The target is the eukaryotic protein uS8x, a component of the small ribosomal subunit. The site considered here comprises its amino terminus, the helix that follows, and a more distant stretch of sequence that runs from a strand through a loop into another helix.

The target sequence is: MVRISVLNDGLKSMYNAEKRGKRQVMIRPSSKVIIKFLIVMQKHGYIGEFEYVDDHRSGKIVVELNGRLNKCGVISPRFDVGVKEIEGWTARLLPSRQFGFIVLTTSAGIMDHEEARRKNVGGKVLGFFY

The starting design is a minibinder of 68 residues with the sequence: SGEEEEVERELMAIFKRVAAKFPMPESKAEFAAGIVLMATWDKDATFEEIEKLWEKAIKEAYEEYKAQ

Structure prediction before any mutation:
Amino acid sequence: MVRISVLNDGLKSMYNAEKRGKRQVMIRPSSKVIIKFLIVMQKHGYIGEFEYVDDHRSGKIVVELNGRLNKCGVISPRFDVGVKEIEGWTARLLPSRQFGFIVLTTSAGIMDHEEARRKNVGGKVLGFFY
Amino acid sequence: SGEEEEVERELMAIFKRVAAKFPMPESKAEFAAGIVLMATWDKDATFEEIEKLWEKAIKEAYEEYKAQ
Repeated sequence: MVRISVLNDGLKSMYNAEKRGKRQVMIRPSSKVIIKFLIVMQKHGYIGEFEYVDDHRSGKIVVELNGRLNKCGVISPRFDVGVKEIEGWTARLLPSRQFGFIVLTTSAGIMDHEEARRKNVGGKVLGFFY
Repeated sequence: SGEEEEVERELMAIFKRVAAKFPMPESKAEFAAGIVLMATWDKDATFEEIEKLWEKAIKEAYEEYKAQ
């Protein structure tokens, strides 16, 4: 077993819960990265509301699922992606028939590839959802 | 976190080691590696299994690159 990360575990839980038809999923532990990733997913309507819950430890997040999330995951290692390379990544990694997003960590923050292109910033690839 | 950074370093080291065997633009090797990860994301894989999958995918990308 090679992948141990908070982001990977959280996205896996969401994917599995959505596949099982659950309306909610609890993600723990929380992290700043996963919260920012969730904000991007919520912005595009792939999840509902979510709430941070202080459990006096590492925290947890309760996420409402709306049945619109088909898949999500991390990409490791976090390869560098320049603005000019974004199209190549989206064309090769996202389904051609489905809308989807690649999430980047950039100097201007964590954002989807469309926002990165609009802001003309590159960064490192973090993950995807569709 | 320290474990997450350690996994990232090991994966990057594996990628660099495999890609060095096949001289082509680094971005082409990166695309091949990323496609493998997206295709196998939900499977439990060891570093050794990932290295073998990456070697296969990067070699195929290299053969395509040479054919151009």

All structures here are predicted, and every verdict on binding comes from scoring their interfaces, not from measurement. Each design is made from and compared with the baseline, the best design so far. Target residues are always identified as such, and all others belong to the binder.

At the start, binder helix 1 lies along target S76 to F79, helix 2 extends from that loop to the helix carrying target W89, and the following loop and helix 3 meet the target's amino terminus.

The first design is M38->F/D42->W, both in the loop after helix 2. M38 rests against target I75, L93 and F128, while D42 only grazes target K12. Predicted affinity is essentially unchanged. F38 contacts target K71 and F128, W42 reaches target I4 and S76, and W41 leaves target C72 and G73, so the larger side chains seem to trade one set of contacts for another. Neither edit is kept.

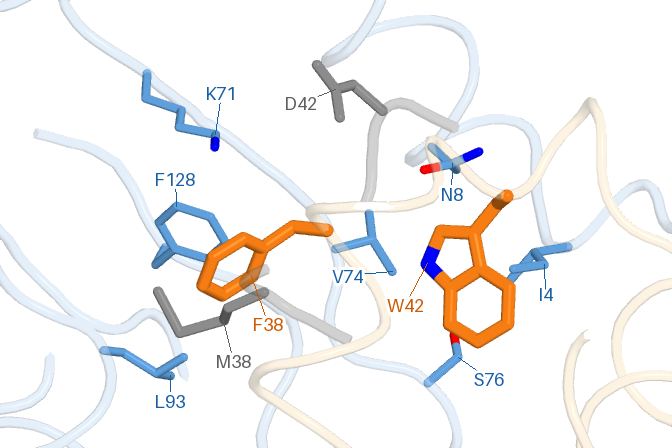
M38->F/D42->W with target I4, N8, K71, V74, S76, L93 and F128; in close-ups, old side chains are gray, new ones orange and target residues blue. These views use one predicted model apiece and draw its polar contacts as dashes; a bond that most other predictions lack is treated as absent in the text.

T40->Y alters a residue in the same loop that has no consistent contact with the target. The design scores level with the baseline and is set aside. Y40 finds no steady partner either, which probably explains why the added ring brings nothing.

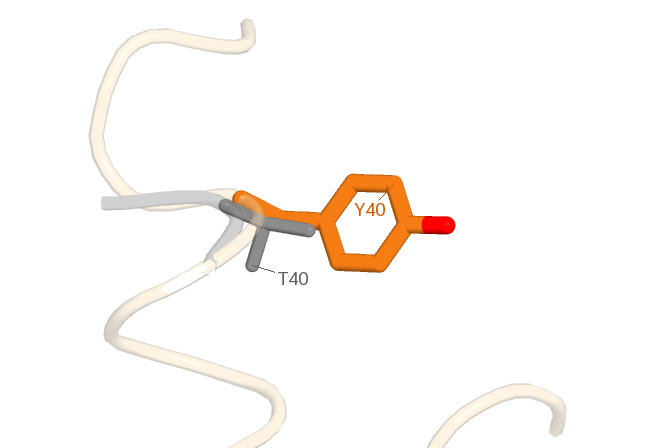
T40->Y, with no target residue near enough to be drawn.

In helix 2, F31->L replaces a ring that lies against target G88, W89 and R92. The edit is predicted to strengthen binding, and this design becomes the baseline. L31 covers the same residues. Elsewhere, V7 gains target I4 and W41 gains target K71, while M38 loses target I75 and W41 loses its hydrogen bond to target N8. Leucine may settle more easily against the target helix, but the contacts offer no clear explanation.

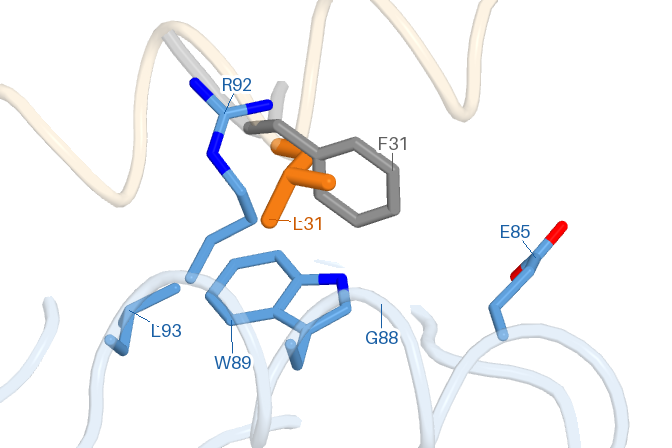
F31->L beside target E85, G88, W89, R92 and L93.

The next design is E30->K/M38->A. In the baseline, E30 leans on target F79, and M38 on target L93 and F128. Predicted affinity increases greatly, and both edits are carried forward. K30 keeps the contact with target F79 and adds a hydrogen bond to the backbone of target D80 and a salt bridge with target E85, whereas A38 only brushes target V74, I75 and F128. Placing a positive charge beside these acidic residues is a plausible source of the gain, although this design cannot separate the two edits.

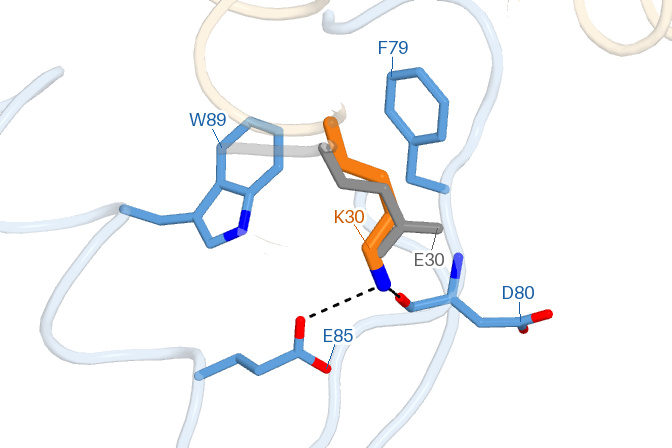
E30->K with target F79, D80, E85 and W89.

E4->H/E8->M removes two glutamates from helix 1. E4 touches target S5 and hydrogen bonds to the backbone of target V6, while E8 lies on target P77 and R78 and bonds to the latter's backbone. This design is expected to be a much weaker binder and is dropped. H4 stays on target S5 and bonds instead to the backbone of target I4; M8 contacts target I4, S76 and P77 without a hydrogen bond. Carboxylates are good partners for exposed backbone amides, which may account for the loss, though either edit could be responsible.

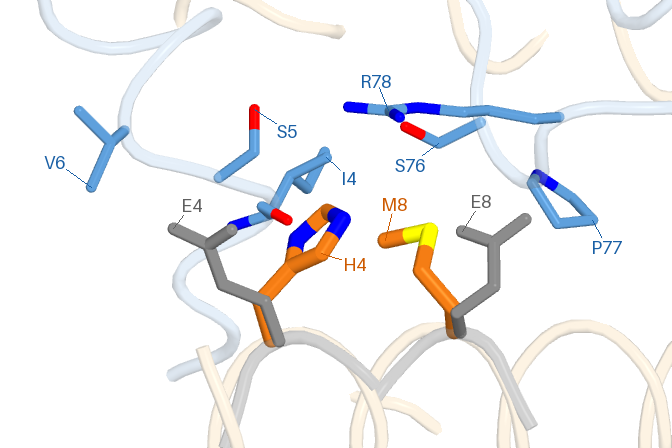
E4->H/E8->M among target I4, S5, V6, S76, P77 and R78.

L37->G strips the side chain from a helix 2 residue in marginal contact with target S76. The score hardly moves, and the baseline stands. G37 just reaches target V74, while L11 gains target S76, A38 gains target F128, and W41 makes a backbone hydrogen bond with target N8. Either the leucine contributes little or these adjustments compensate for it.

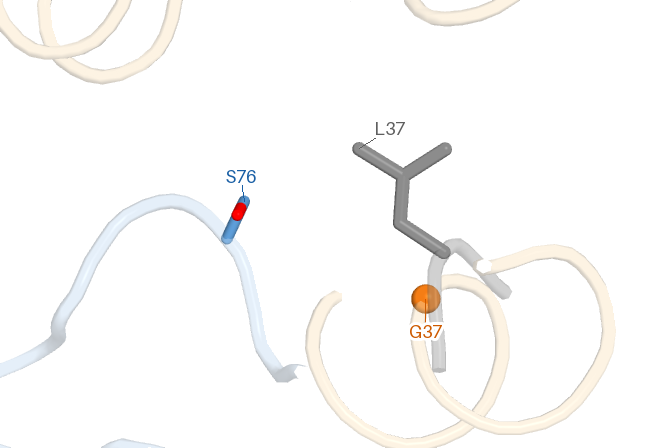
L37->G near target S76.

V7->L lengthens a helix 1 side chain that sits against target V2. The design is predicted to bind more weakly and is not retained. L7 still meets target V2, and L11 gains target S76, so the contacts leave the decline unexplained; the shorter valine may simply fit better.

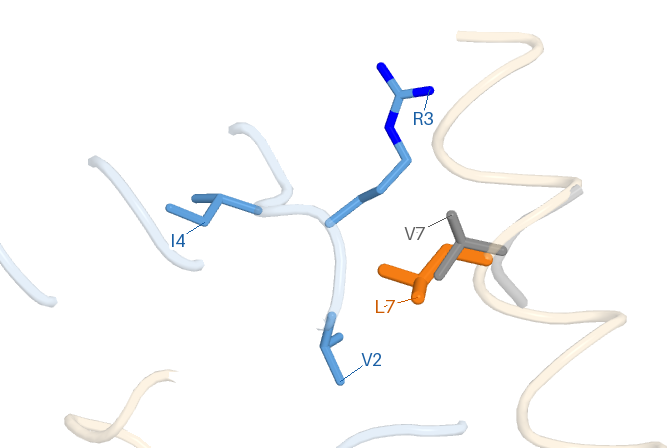
V7->L with target V2, R3 and I4.

Further along helix 1, F15->I changes a residue that packs against target F79. Predicted affinity decreases, so F15 stays. I15 still touches target F79, while V7 loses target V2 amid other shifts. A likely reason is that a branched aliphatic side chain cannot reproduce the fit between two aromatic rings.

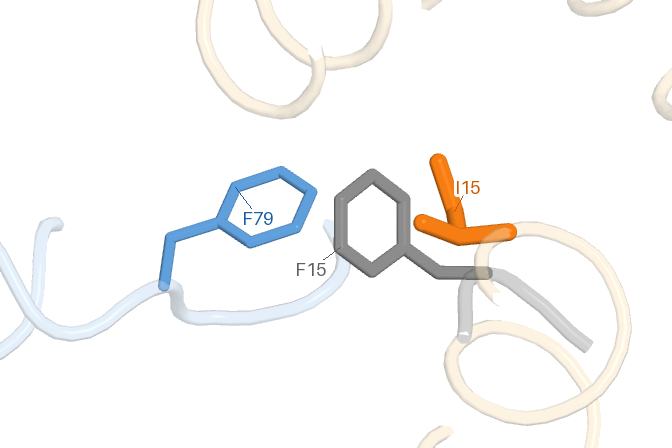
F15->I next to target F79.

F15->L/S27->R varies the same partner of target F79 together with S27, which rests on target E85 from helix 2. The pair is predicted to weaken binding sharply and is discarded. L15 remains on target F79, but R27 scarcely reaches target E85 and forms no salt bridge despite its charge. E8 also loses its packing against target R78. The missing ring probably contributes, though the arginine's share is unknown.

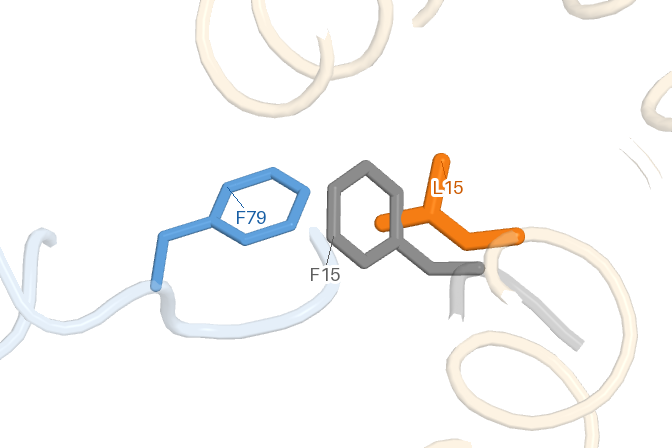
F15->L next to target F79.

K30->T replaces the lysine that engages target F79, the backbone of target D80 and the carboxylate of target E85. This design is far inferior by the score, and K30 is retained. T30 keeps only the contact with target F79. Because the edit is made alone, it supports the inference that lysine's reach and charge matter: threonine is short and neutral, and the original glutamate carried the same charge as the acidic patch.

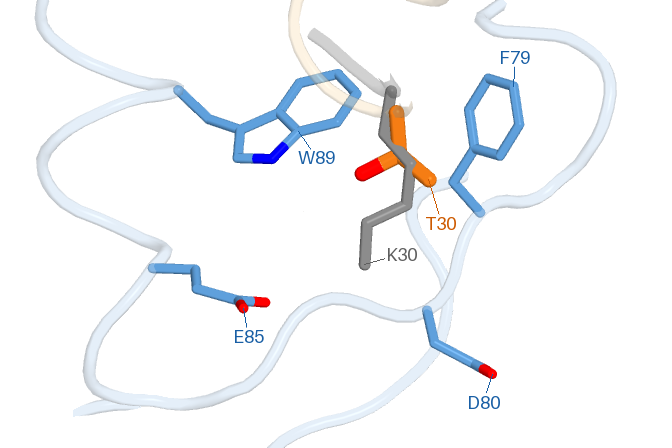
K30->T with target F79, D80, E85 and W89.

G34->L/K43->W enlarges two residues in light contact, G34 with target I75, F79 and W89, and K43 with target M1, V2 and K12. The result is predicted to bind far more weakly and is rejected. L34 presses on target I75, W89 and L93, while W43 merely skims target K12. Meanwhile S27 and K30 lose their interactions with target E85, and I35 leaves target L93. Bulk at position 34 may prop helix 2 away from the target, although an effect of W43 cannot be excluded.

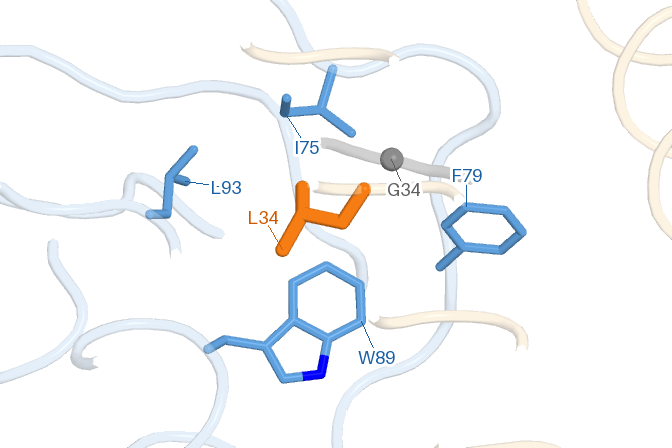
G34->L facing target I75, F79, W89 and L93.

A38->I/T46->A changes two loop residues. A38 lightly touches target V74, I75 and F128, and T46 does the same with target M1 and V2. Predicted affinity decreases, leaving the baseline in place. I38 now packs against target I75, L93 and F128, but A46 only grazes target V2, which loses both its contact with V7 and its backbone hydrogen bond with A45. The added hydrophobic contact apparently fails to repay a looser hold on the target's amino terminus, which either edit might cause.

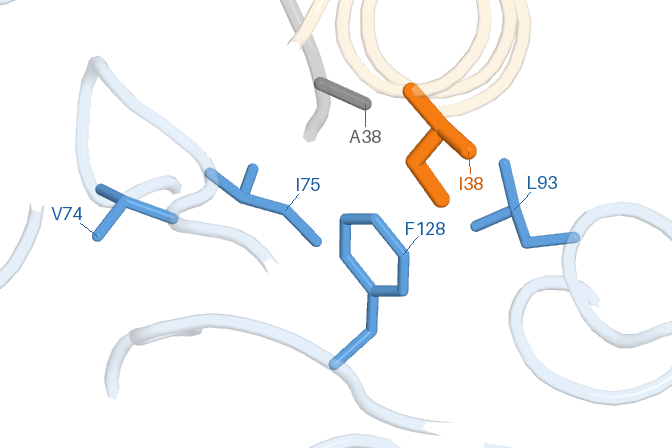
A38->I with target V74, I75, L93 and F128.

L31->Y puts a ring back at the position facing target G88, W89 and R92. Binding is predicted to be about the same, and L31 remains. Y31 preserves these contacts and hydrogen bonds to the backbone of target E85, but K28 comes close to the like charge of target R92, perhaps cancelling the benefit. Since tyrosine is tolerated, ring size alone is unlikely to explain leucine's earlier advantage over phenylalanine.

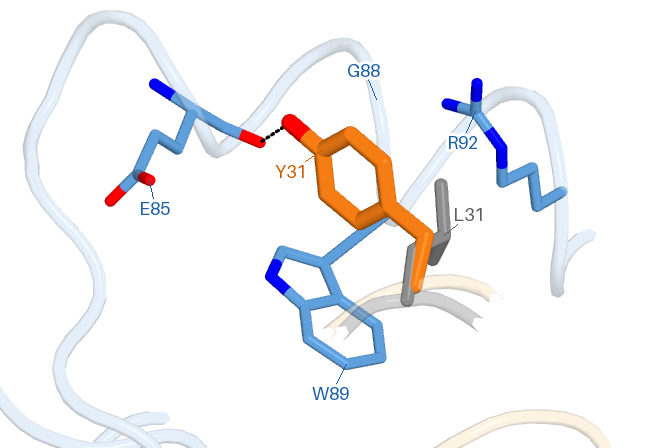
L31->Y beside target E85, G88, W89 and R92.

G34->S/F47->Y introduces two hydroxyl groups. G34 lies just within reach of target I75, F79 and W89, and F47, in helix 3, rests on target V2. The design is expected to be a weaker binder and is not adopted. S34 contacts target W89 and Y47 keeps target V2, but S27, L31 and A33 lose target E85, G88 and F79, respectively. These losses all fall on helix 2, again suggesting crowding at position 34, though that edit is not isolated.

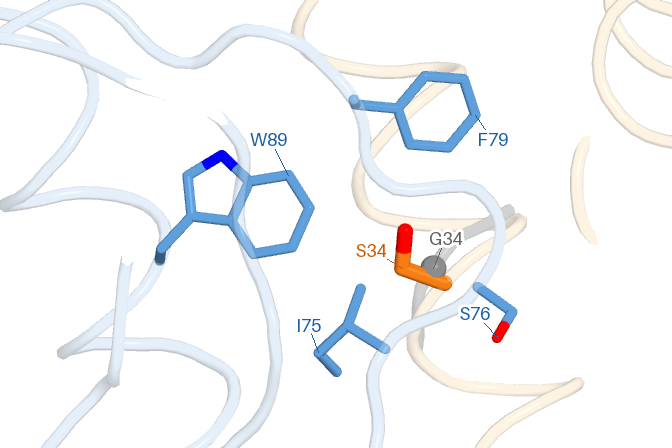
G34->S facing target I75, S76, F79 and W89.

F15->R/K43->S replaces the ring against target F79 and the lysine at the fringe of target M1, V2 and K12. Predicted affinity decreases steeply, and neither edit is kept. The binder cannot be placed on the target with confidence, so no new contacts can be described. A charge at a hydrophobic contact is a plausible cause, in keeping with the other losses at position 15.

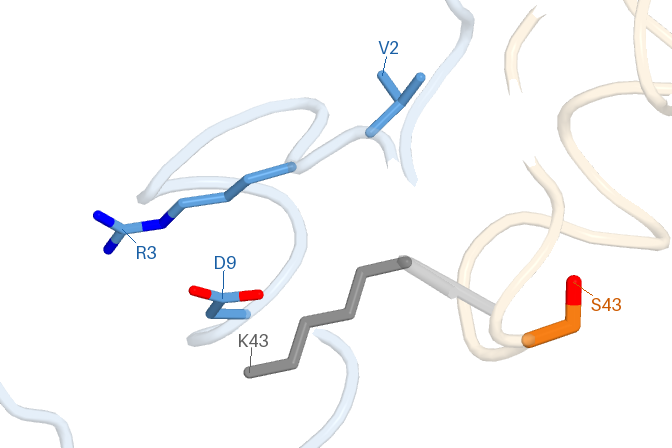
K43->S, with the variant laid onto the earlier design's pose, near target V2, R3 and D9.

F15->M/L31->M substitutes methionine for the partner of target F79 and for the leucine on target G88, W89 and R92. The design is inferior by the score, so the baseline holds. Both methionines retain their predecessors' partners, and the contacts therefore do not explain the result. Flexible side chains may fit these surfaces less snugly or cost more to hold in place.

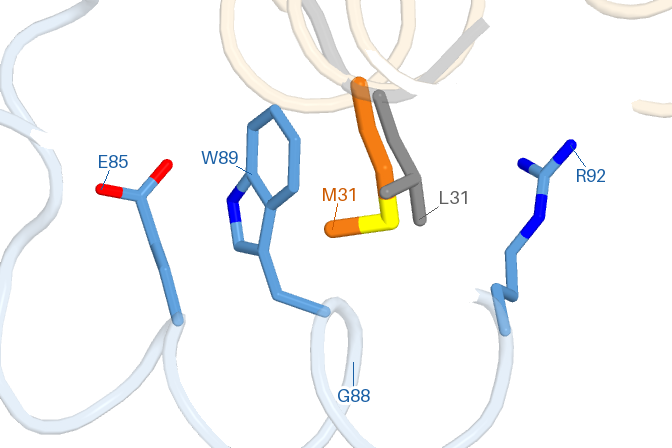
L31->M beside target E85, G88, W89 and R92.

L11->Y alters a helix 1 residue that sits on target P77. This edit is predicted to weaken binding greatly and is dropped. Y11 touches target S76 as well as P77, and A38 and W41 gain contacts, but target V2 loses V7 and its backbone hydrogen bond with A45. The larger ring probably displaces the target's amino terminus.

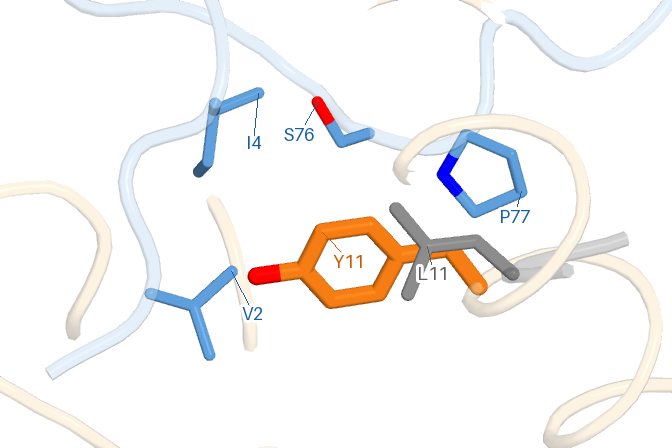
L11->Y among target V2, I4, S76 and P77.

K43->Q/F47->H changes the lysine that brushes target M1, V2 and K12 and the ring that lies on target V2. Predicted affinity is little altered, and the baseline is kept. Q43 has no lasting contact, while H47 still meets target V2. This suggests that the charge at position 43 is dispensable and that another ring can serve at position 47.

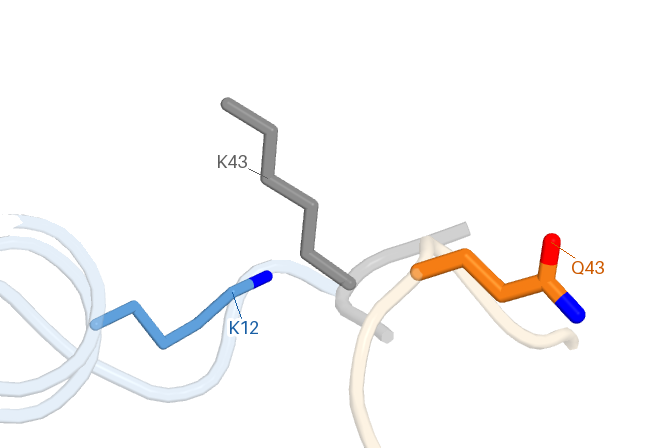
K43->Q near target K12, with the old binder laid onto the new pose.

The best design overall is E30->K/F31->L/M38->A, which has a confidently modelled interface and is predicted to bind far more tightly than the start. Its sequence is: SGEEEEVERELMAIFKRVAAKFPMPESKAKLAAGIVLAATWDKDATFEEIEKLWEKAIKEAYEEYKAQ

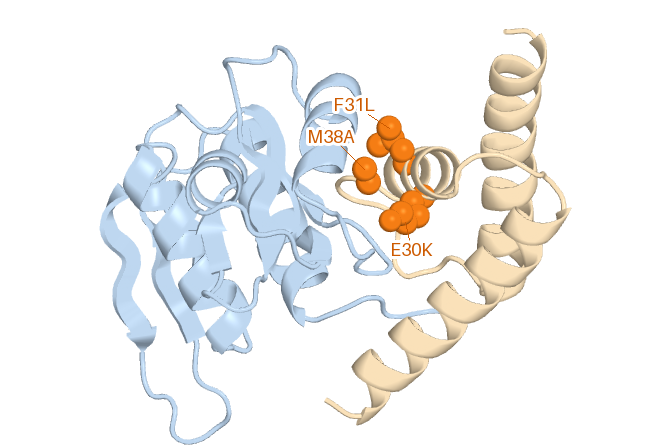
The whole final complex, with the target pale blue, the binder pale orange and the side chains that differ from the start as orange spheres.

Taken together, the predictions favor a binder that surrounds target P77 and F79 with well-fitted hydrophobic side chains and adds polar anchors on either side. L11, M12 and W54 cover target P77, while M12, F15, K30 and A33 cover target F79, and every design that replaces F15 scores lower. On one side, position 30 is best served by a long, positively charged side chain that reaches target E85 and the backbone of target D80. On the other, E4 and E8, examined only as a pair, are favored as hydrogen-bond partners for the target backbone. Leucine or tyrosine suits position 31 against the target helix, and target V2 is held by V7, the backbone of A45 and a ring at position 47.

The predictions give no reward for bulk alone. They disfavor leucine at position 7 and especially tyrosine at position 11, and, on the weaker evidence of paired edits, they favor keeping glycine at 34 and alanine at 38. Positions 37, 40, 42 and 43 each accept at least one replacement without benefit. The edits to avoid are those that gain local packing at the expense of the salt bridge to target E85 or the backbone hydrogen bond to target V2.